A minibinder against a YKOF-related protein

The target is a YKOF-related family protein from Staphylococcaceae, or possibly one domain of it: MTKENAAVREAGAQFNLSVMSDDFAEVILGALDAVETKKVWMKTDDVATAATGSIADVFDVVKAIYLHAAKTGLHVEMSGNIVLGGCNTGEDENDRKEIRLNEETSSQISQQAGCRFSIYPLGEAGYIEKITKSVEKLPDYGVEVSMAPFATRIDGEVNDIFKALETTFTEIQETSAHVVMPFTISCNSPSNR

The starting design is a helical minibinder of 63 residues: SRKLTKEEVFSLMRQQAAADPAGFEAYLAEGGDEAVYERLGMTQEQFLAEARAMFEELMRQMQ

Backbone model:
């Protein structure tokens, strides 16, 4: 990978993590402590957490954070968006072959969840076919797909949900310089069903 | 994989139209996607008529 020439494939995430427990702060801090974040730049303020890096490493970190909170068995929600084209990142720094540093640990956590997402290839036209084909592939990753108001819904294992999201994001970014993918994921909701 | 129904494809189109009305209008003006309407078993004329009807209804709801 070259420095500047890989840059347009850099991604960012902005998200909030909510844990429905009196122990929410301990759960969130525990999840952050369990996740290897060296492949992404991260910053938290009083509103949200932001992360930037390669597409693969941003998805890896966001998924790992959610899984480590969710494995407590509590009702855990995450809302945010993944963006392409609005961030600069240091993936070119000491570019090695180490990517997705949390994949092995994440694969050991099993959690069912529901997720809503949309994907917007901003500033481009003629992309309905590509979005349609990407959504048609999603059941191959082990998720159930349905339509919700203004969003696509997927249900399944969290690891499969994030694979579905990343695959969709990656396919759409092949033809769009600016992509926004808002999402909300929830597990163990009392209102589930 | 599974093939999306017409209702599901139009749901995806509605998501795009709500987020970027100008871009969606341009998409319709260019005649849509041949690959999309052919797989739905629709002529271009049928597809554009239905997509414009959906778009007009959506725009009324957003005003």
């Amino acid at each position: 990978m070259t420095k500047e020439n890989a840059a347009v494939r850099e991604a960012g995430a902005q998200f909030n993590l909510s844990v429905m427990s009196d122990d929410f702060a301990e759960v969130i801090l525990g999840a952050l402590d369990a996740v290897e974040t060296k492949k992404v730049w991260m910053k938290t303020d009083d509103v949200a957490t932001a992360a930037t890096g390669s597409i693969a490493d941003v998805f890896d970190v966001v998924k790992a954070i959610y899984l480590h909170a969710a494995k407590t068995g509590l009702h855990v929600e995450m809302s945010g968006n993944i963006v392409l084209g609005g961030c600069n990142t240091g993936e070119d720094e000491n570019d090695r072959k180490e990517i997705r540093l949390n994949e092995e640990t994440s694969s050991q956590i099993s959690q069912q969840a529901g997720c809503r997402f949309s994907i917007y290839p901003l500033g481009e036209a003629g992309y309905i076919e590509k979005i349609t084909k990407s959504v048609e592939k999603l059941p191959d990753y082990g998720v159930e797909v349905s339509m919700a108001p203004f969003a696509t819904r997927i249900d399944g294992e969290v690891n499969d949900i994030f694979k579905a999201l990343e695959t969709t994001f990656t396919e759409i970014q092949e033809t769009s310089a600016h992509v926004v993918m808002p999402f909300t994921i929830s597990c163990n909701s009392p209102s589930n069903r | 994989s599974r093939k999306l129904t017409k209702e599901e494809v139009f749901s995806l189109m509605r998501q795009q139209a709500a987020a970027d009305p100008a871009g969606f209008e341009a998409y319709l003006a260019e005649g849509g996607d041949e690959a999309v309407y052919e797989r739905l078993g629709m002529t271009q004329e049928q597809f554009l008529a239905e997509a414009r009807a959906m778009f007009e209804e959506l725009m009324r709801q957003m005003q």

The site comprises a target helix bearing I128, E129, T132, V135 and E136, together with neighbouring strands and loops that present Y120, L122, M147 and F150. The binder lays its first helix across this largely nonpolar surface, while its N-terminal loop and third helix meet the target helix and its acidic side chains. All structures and effects on binding described here are computed, not measured. Each trial alters the best design so far, called the reference, and is compared with it.

Trial 1 makes D20→H + A22→E + G23→P + D33→E. Of these binder residues only D33, in a loop, has steady contact, lying against target E129 and hydrogen-bonding to its backbone. The predicted grip is greatly loosened, and no reliable bound arrangement emerges. Proline may disturb the second helix, but the four effects cannot be separated.

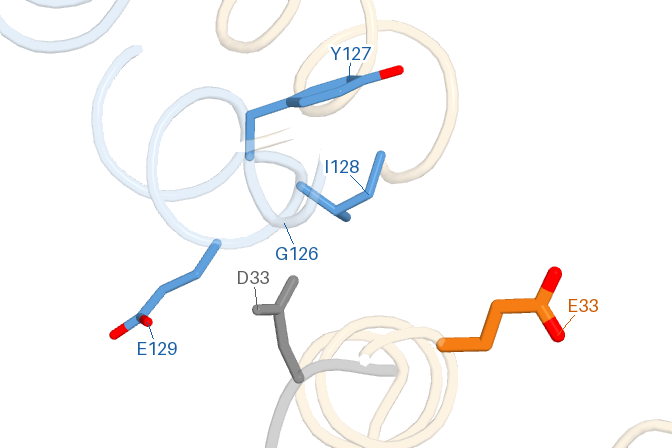
D33→E laid onto the earlier pose, with the old side chain gray, the new one orange and target G126 to E129 blue. Each close-up shows one of several predicted models, with close polar atoms joined by dashes; the text follows the consensus of the predictions, so the two can differ.

Trial 2 tests K3→R + L4→F + S11→D + R39→M. Binder K3 grazes target E136, L4 rests on T132, V135 and E136, S11 meets M147, and R39 forms a salt bridge with E136. The computed verdict is a large loss. The binder cannot be placed with confidence, perhaps because packing and charge pairing are disturbed together.

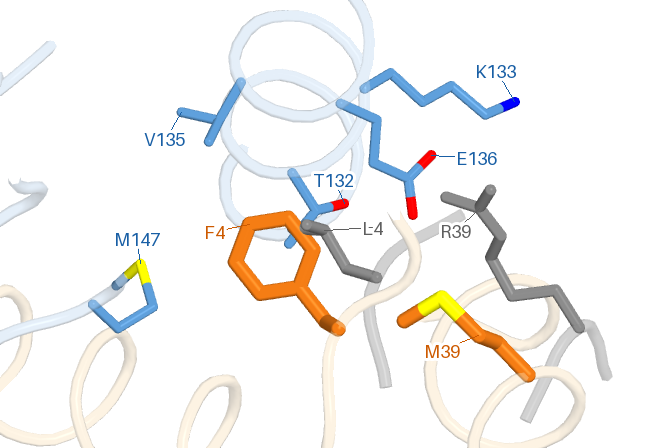
L4→F + R39→M near target T132, V135 and E136.

Trial 3 introduces S1→N at the binder's tip, where serine makes a backbone hydrogen bond to target D140. With this change, the hold is expected to loosen. Asparagine only brushes target E136, K137 and D140, so the missing bond is a plausible cause.

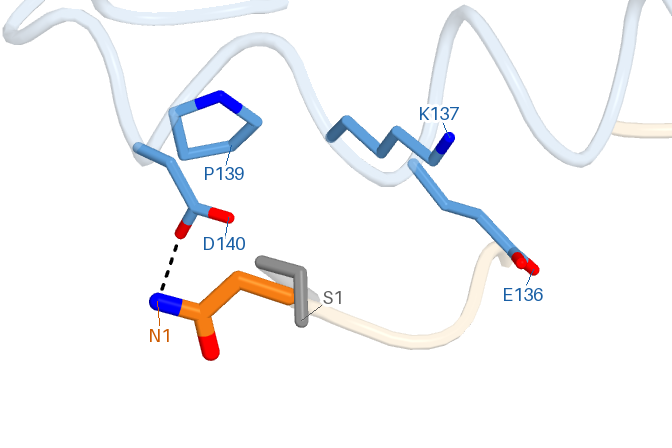
S1→N beside target E136, K137 and D140.

Trial 4 makes S1→R + V9→I + L58→F + M62→F. Binder S1 bonds to target D140, V9 scarcely reaches T132, L58 lies on F150, and M62 has no lasting contact. The modelled grip is weakened. Isoleucine now packs against target T132 and both phenylalanines against F150, but arginine finds no partner. The loss at the tip may outweigh the added packing, though no change is isolated.

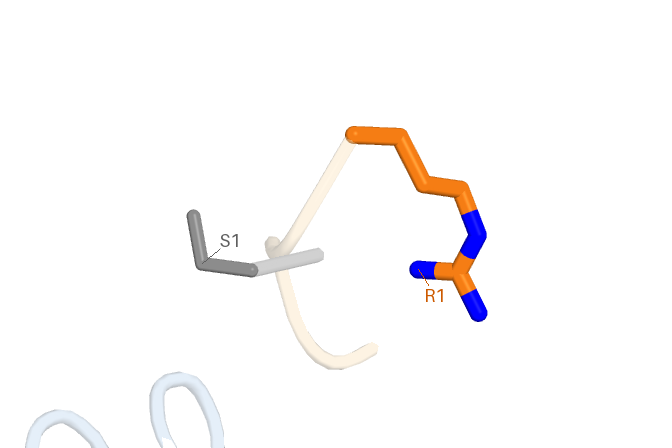
S1→R with the old binder laid onto the new pose and no target residue close enough to draw.

Trial 5 tests D33→L, replacing the loop aspartate that bonds to the backbone of target E129 despite their like charges. The prediction is a loss. Leucine still touches E129 but forms no hydrogen bond, which suggests that the bond is worth more than relief from repulsion.

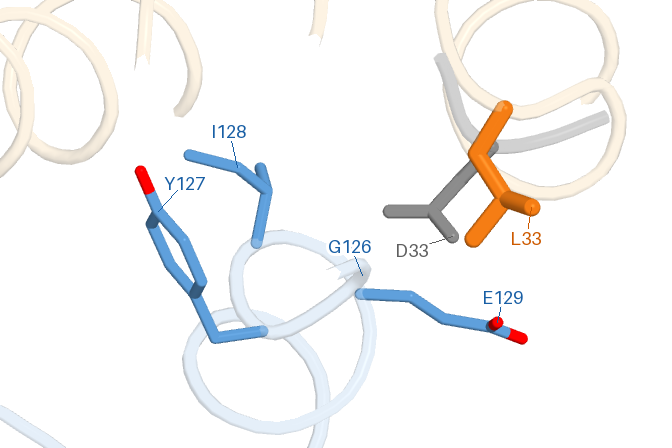
D33→L beside target G126 to E129.

Trial 6 introduces Q16→A in the first helix. The glutamine bonds to the backbone of target I119 and nestles among Y120, Y127, I128 and I131. With alanine present, the hold is predicted to slacken. Only the Y127 contact survives, so this recess probably needs both the length and the polar tip of glutamine.

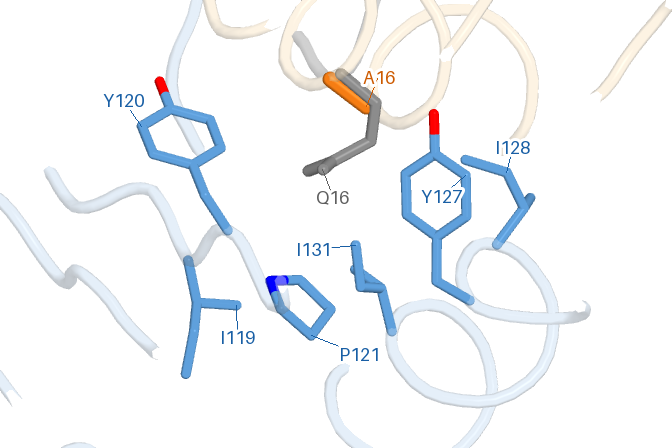
Q16→A among target I119, Y120, Y127, I128 and I131.

Trial 7 makes E30→Q at a second-helix position without steady target contact. The predicted grip stays about as it was, and the change is not kept. Glutamine merely skims target A125, so charge here seems to matter little.

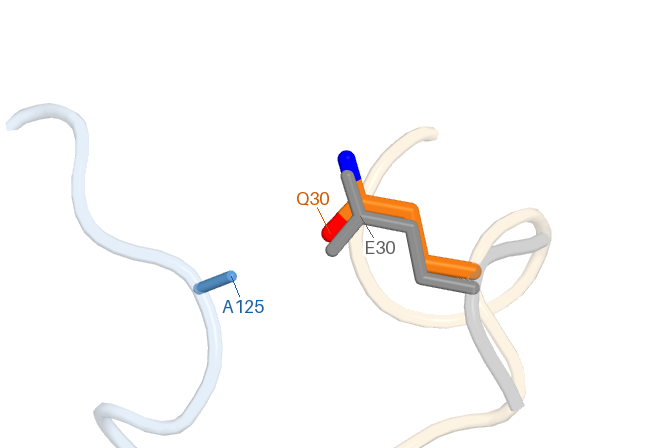
E30→Q near target A125.

Trial 8 tests E8→R in the first helix, where glutamate lies against target M147. The computed verdict is a large loss, with no trustworthy pose. That packing contact does not explain so great an effect, although the charge reversal could unsettle the binder's already basic N-terminal region.

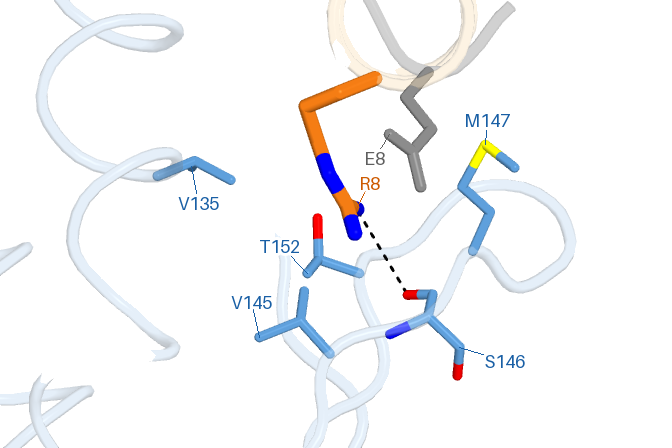
E8→R near target V135, V145 and M147.

Trial 9 introduces V9→I alone, at the first-helix valine that scarcely reaches target T132. The hold is expected to tighten, and this design becomes the reference. Isoleucine packs against T132, its extra methyl group apparently closing a small gap. The loss in trial 4 therefore probably involves the accompanying changes.

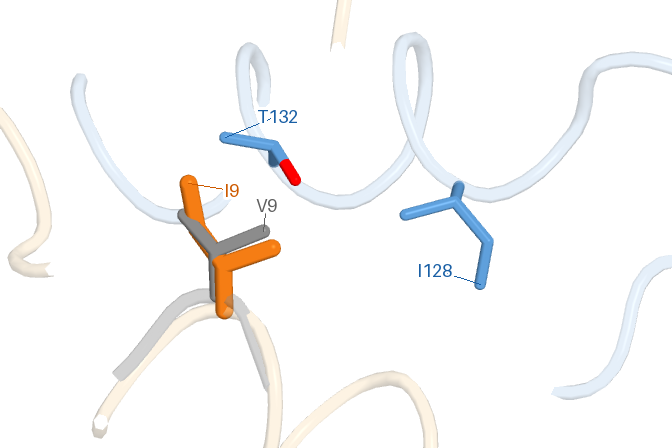
V9→I beside target I128 and T132.

Trial 10 makes S11→R, where the first helix touches target M147. The modelled grip is loosened. Arginine keeps that contact and binder D33 gains a bond to the backbone of target I128, but binder R2 and Q15 lose their bonds to target V145 and T152, and binder L12 leaves target T132. The long side chain seems to shift its neighbours.

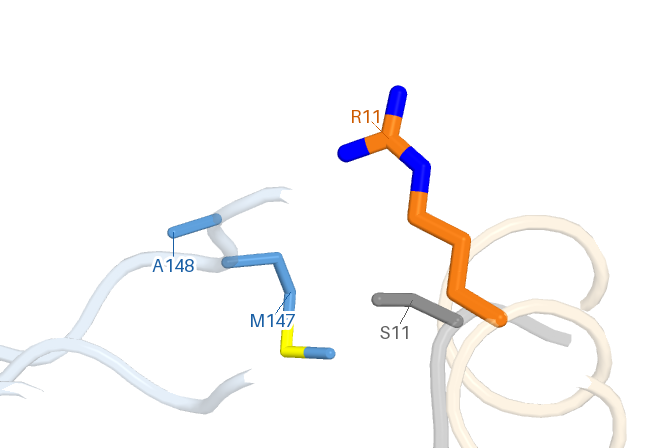
S11→R beside target M147 and A148.

Trial 11 tests D20→H in the loop after the first helix, where aspartate has no steady partner. The predicted verdict is neutral, and the reference stands. Histidine settles against target Y120 and L122, but this small, polar ring may bury too little nonpolar surface to help.

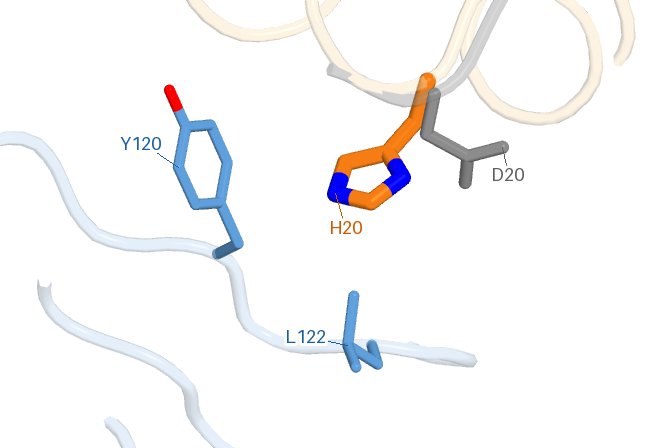
D20→H beside target Y120 and L122.

Trial 12 introduces R2→Y in the N-terminal loop. The arginine shares a backbone-to-backbone hydrogen bond with target E136 and also bonds to the backbone of V145. With tyrosine present, the hold is predicted to loosen. The ring lies on target E136, P139 and V145, but both bonds vanish, as does that from binder S1 to target D140. New contacts by binder R14 and D33 apparently cannot compensate.

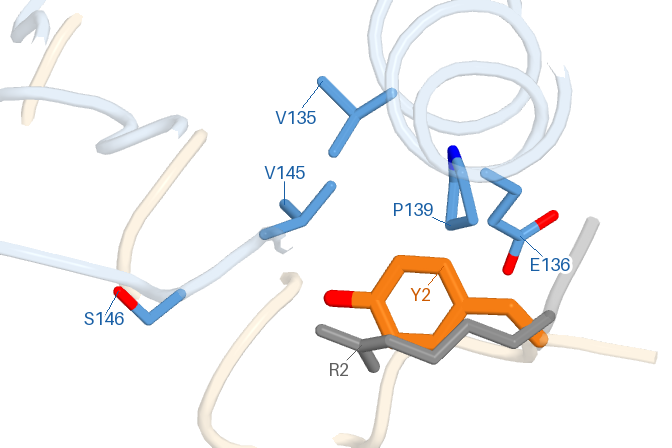
R2→Y near target E136, P139 and V145.

Trial 13 makes L4→K + L12→R + A18→V + A19→T. Binder L4 covers target T132, V135 and E136, L12 sits among I131, T132, V135 and M147, and A18 and A19 touch F150 and Y120 respectively. The computed grip is greatly weakened, leaving no dependable pose. Placing two charges on largely nonpolar surface is a likely cause, though the alanine replacements may contribute.

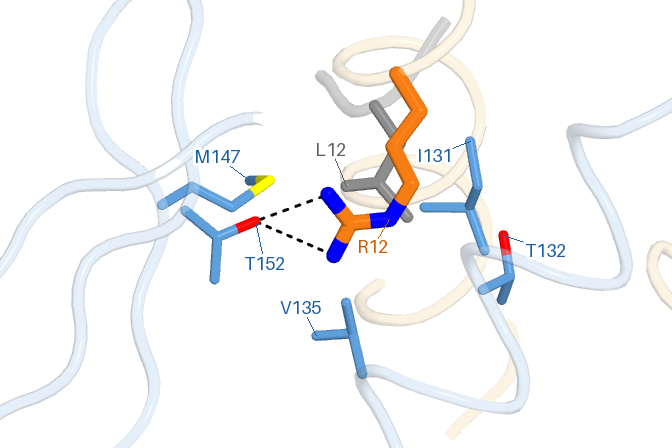
L12→R among target I131, T132, V135 and M147.

Trial 14 tests A35→H in the third helix, where alanine rests on target E129. The prediction is essentially unchanged, so alanine stays. Histidine adds a hydrogen bond to E129, which may do little more than replace bonds to water.

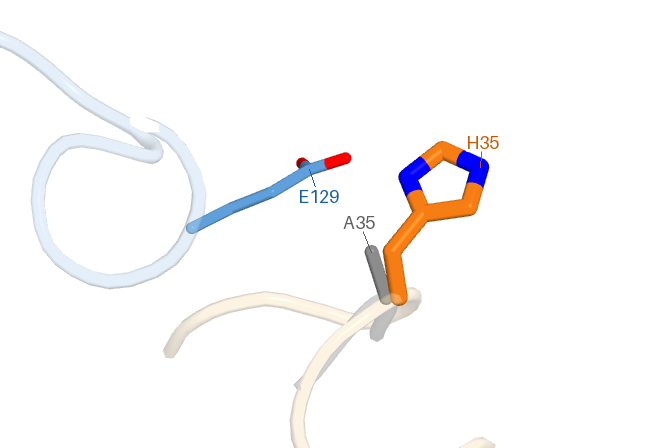
A35→H beside target E129.

Trial 15 introduces R2→H, again replacing the residue bonded to the backbones of target E136 and V145. The hold is expected to loosen greatly. Histidine only leans on E136, and binder S1 loses its bond to target D140. Neither ring tried here reproduces arginine's bonds, and histidine may fare worse because it offers less packing in return.

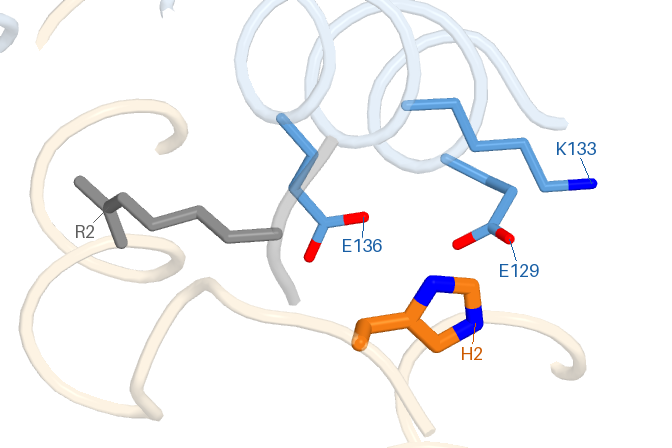
R2→H near target E129, K133 and E136, with the old binder laid onto the new pose.

Trial 16 makes A22→E + G23→Q + E34→K + A35→E in the second and third helices. Binder G23 grazes target Y127 and A35 rests on E129, while the other two lack steady contacts. The predicted grip is tightened, and all four changes enter the reference. Binder Q23 bonds to the backbones of target P121 and G123 and packs against Y127. Binder E35 forms a salt bridge with target K133, though close to the like-charged E129. Binder E22 and K34 remain unengaged, and V36 loses touch with target I128. The glutamine's bonds are an attractive explanation, but no trial isolates them.

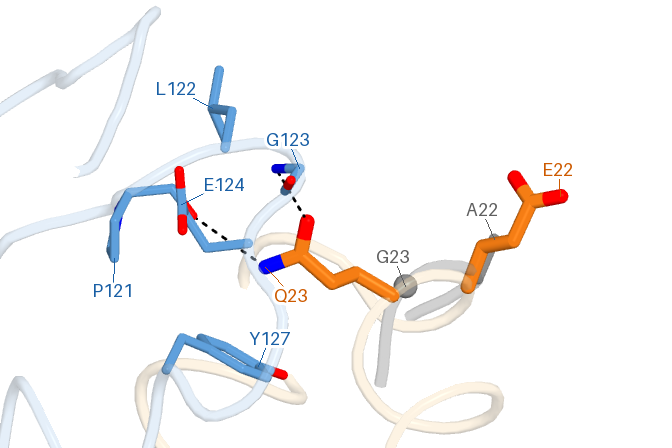
G23→Q + A22→E near target P121, G123 and Y127.

Trial 17 tests D20→Y, at the loop aspartate that now just brushes target L122. The computed verdict is a gain, and tyrosine joins the reference. It packs against target Y120 and L122. Elsewhere, binder V36 regains target I128, binder R39 pairs with target E129, and binder D33 and E35 escape that residue's repulsion, although E35 gives up its salt bridge. Tyrosine may cover the patch better than histidine does, but the two are tried in different backgrounds.

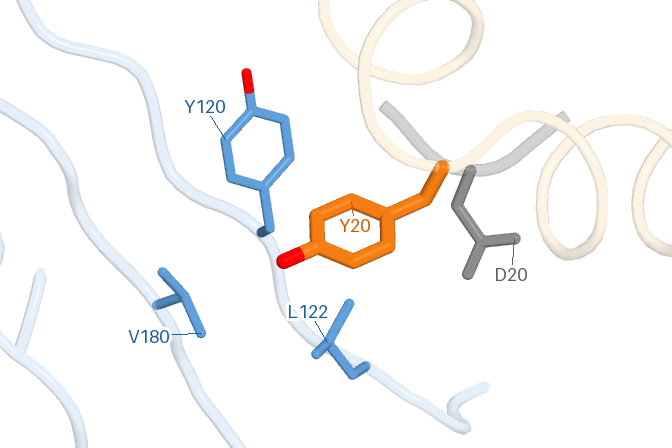
D20→Y near target Y120, L122 and V180.

Trial 18 introduces S1→H + A19→P + Y20→D + Q23→G. Binder S1 bonds to target D140, A19 touches Y120, Y20 covers Y120 and L122, and Q23 bonds to P121 and G123. With these changes, the hold is predicted to loosen greatly. Histidine keeps the D140 bond and adds contact with target K137, and proline still touches Y120, but binder positions 20 and 23 disengage. Their lost contacts probably matter, and proline may also strain the first helix.

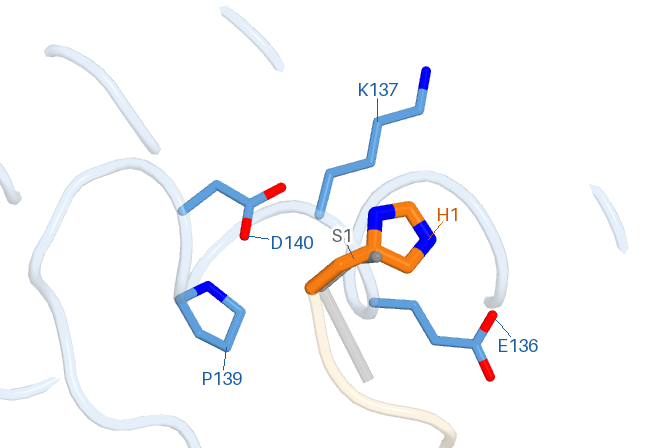
S1→H beside target K137 and D140.

The best design is that of trial 17, which carries V9→I + D20→Y + A22→E + G23→Q + E34→K + A35→E. Its interface is confidently modelled, and it is predicted to bind far better than the start. Its sequence is: SRKLTKEEIFSLMRQQAAAYPEQFEAYLAEGGDKEVYERLGMTQEQFLAEARAMFEELMRQMQ

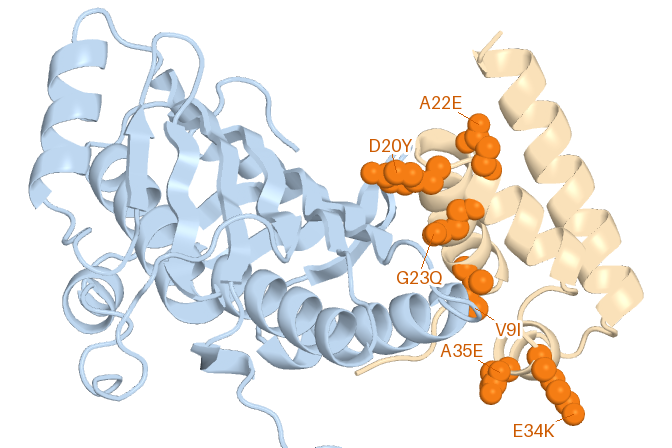
The whole final complex, with the target pale blue, the binder pale orange and side chains that differ from the start as orange spheres.

The predictions favor a nonpolar core of binder L4, I9, L12 and M13 against target I128, I131, T132, V135 and M147, extended by tyrosine at binder position 20 over target Y120 and L122. They also favor long polar side chains that reach the target's backbone: arginine at 2 and glutamine at 16, and less certainly glutamine at 15 and 23. Serine at 1 and aspartate at 33 support further hydrogen bonds, while binder R39 complements the acidic target E129 and E136.

The predictions disfavor tyrosine or histidine at binder position 2, arginine at 8 or 11, alanine at 16 and leucine at 33. Charges in the core and prolines in helices also look unwise, though that evidence comes only from combined changes. An added contact does not by itself improve predicted binding, particularly when it costs a hydrogen bond to the target's backbone.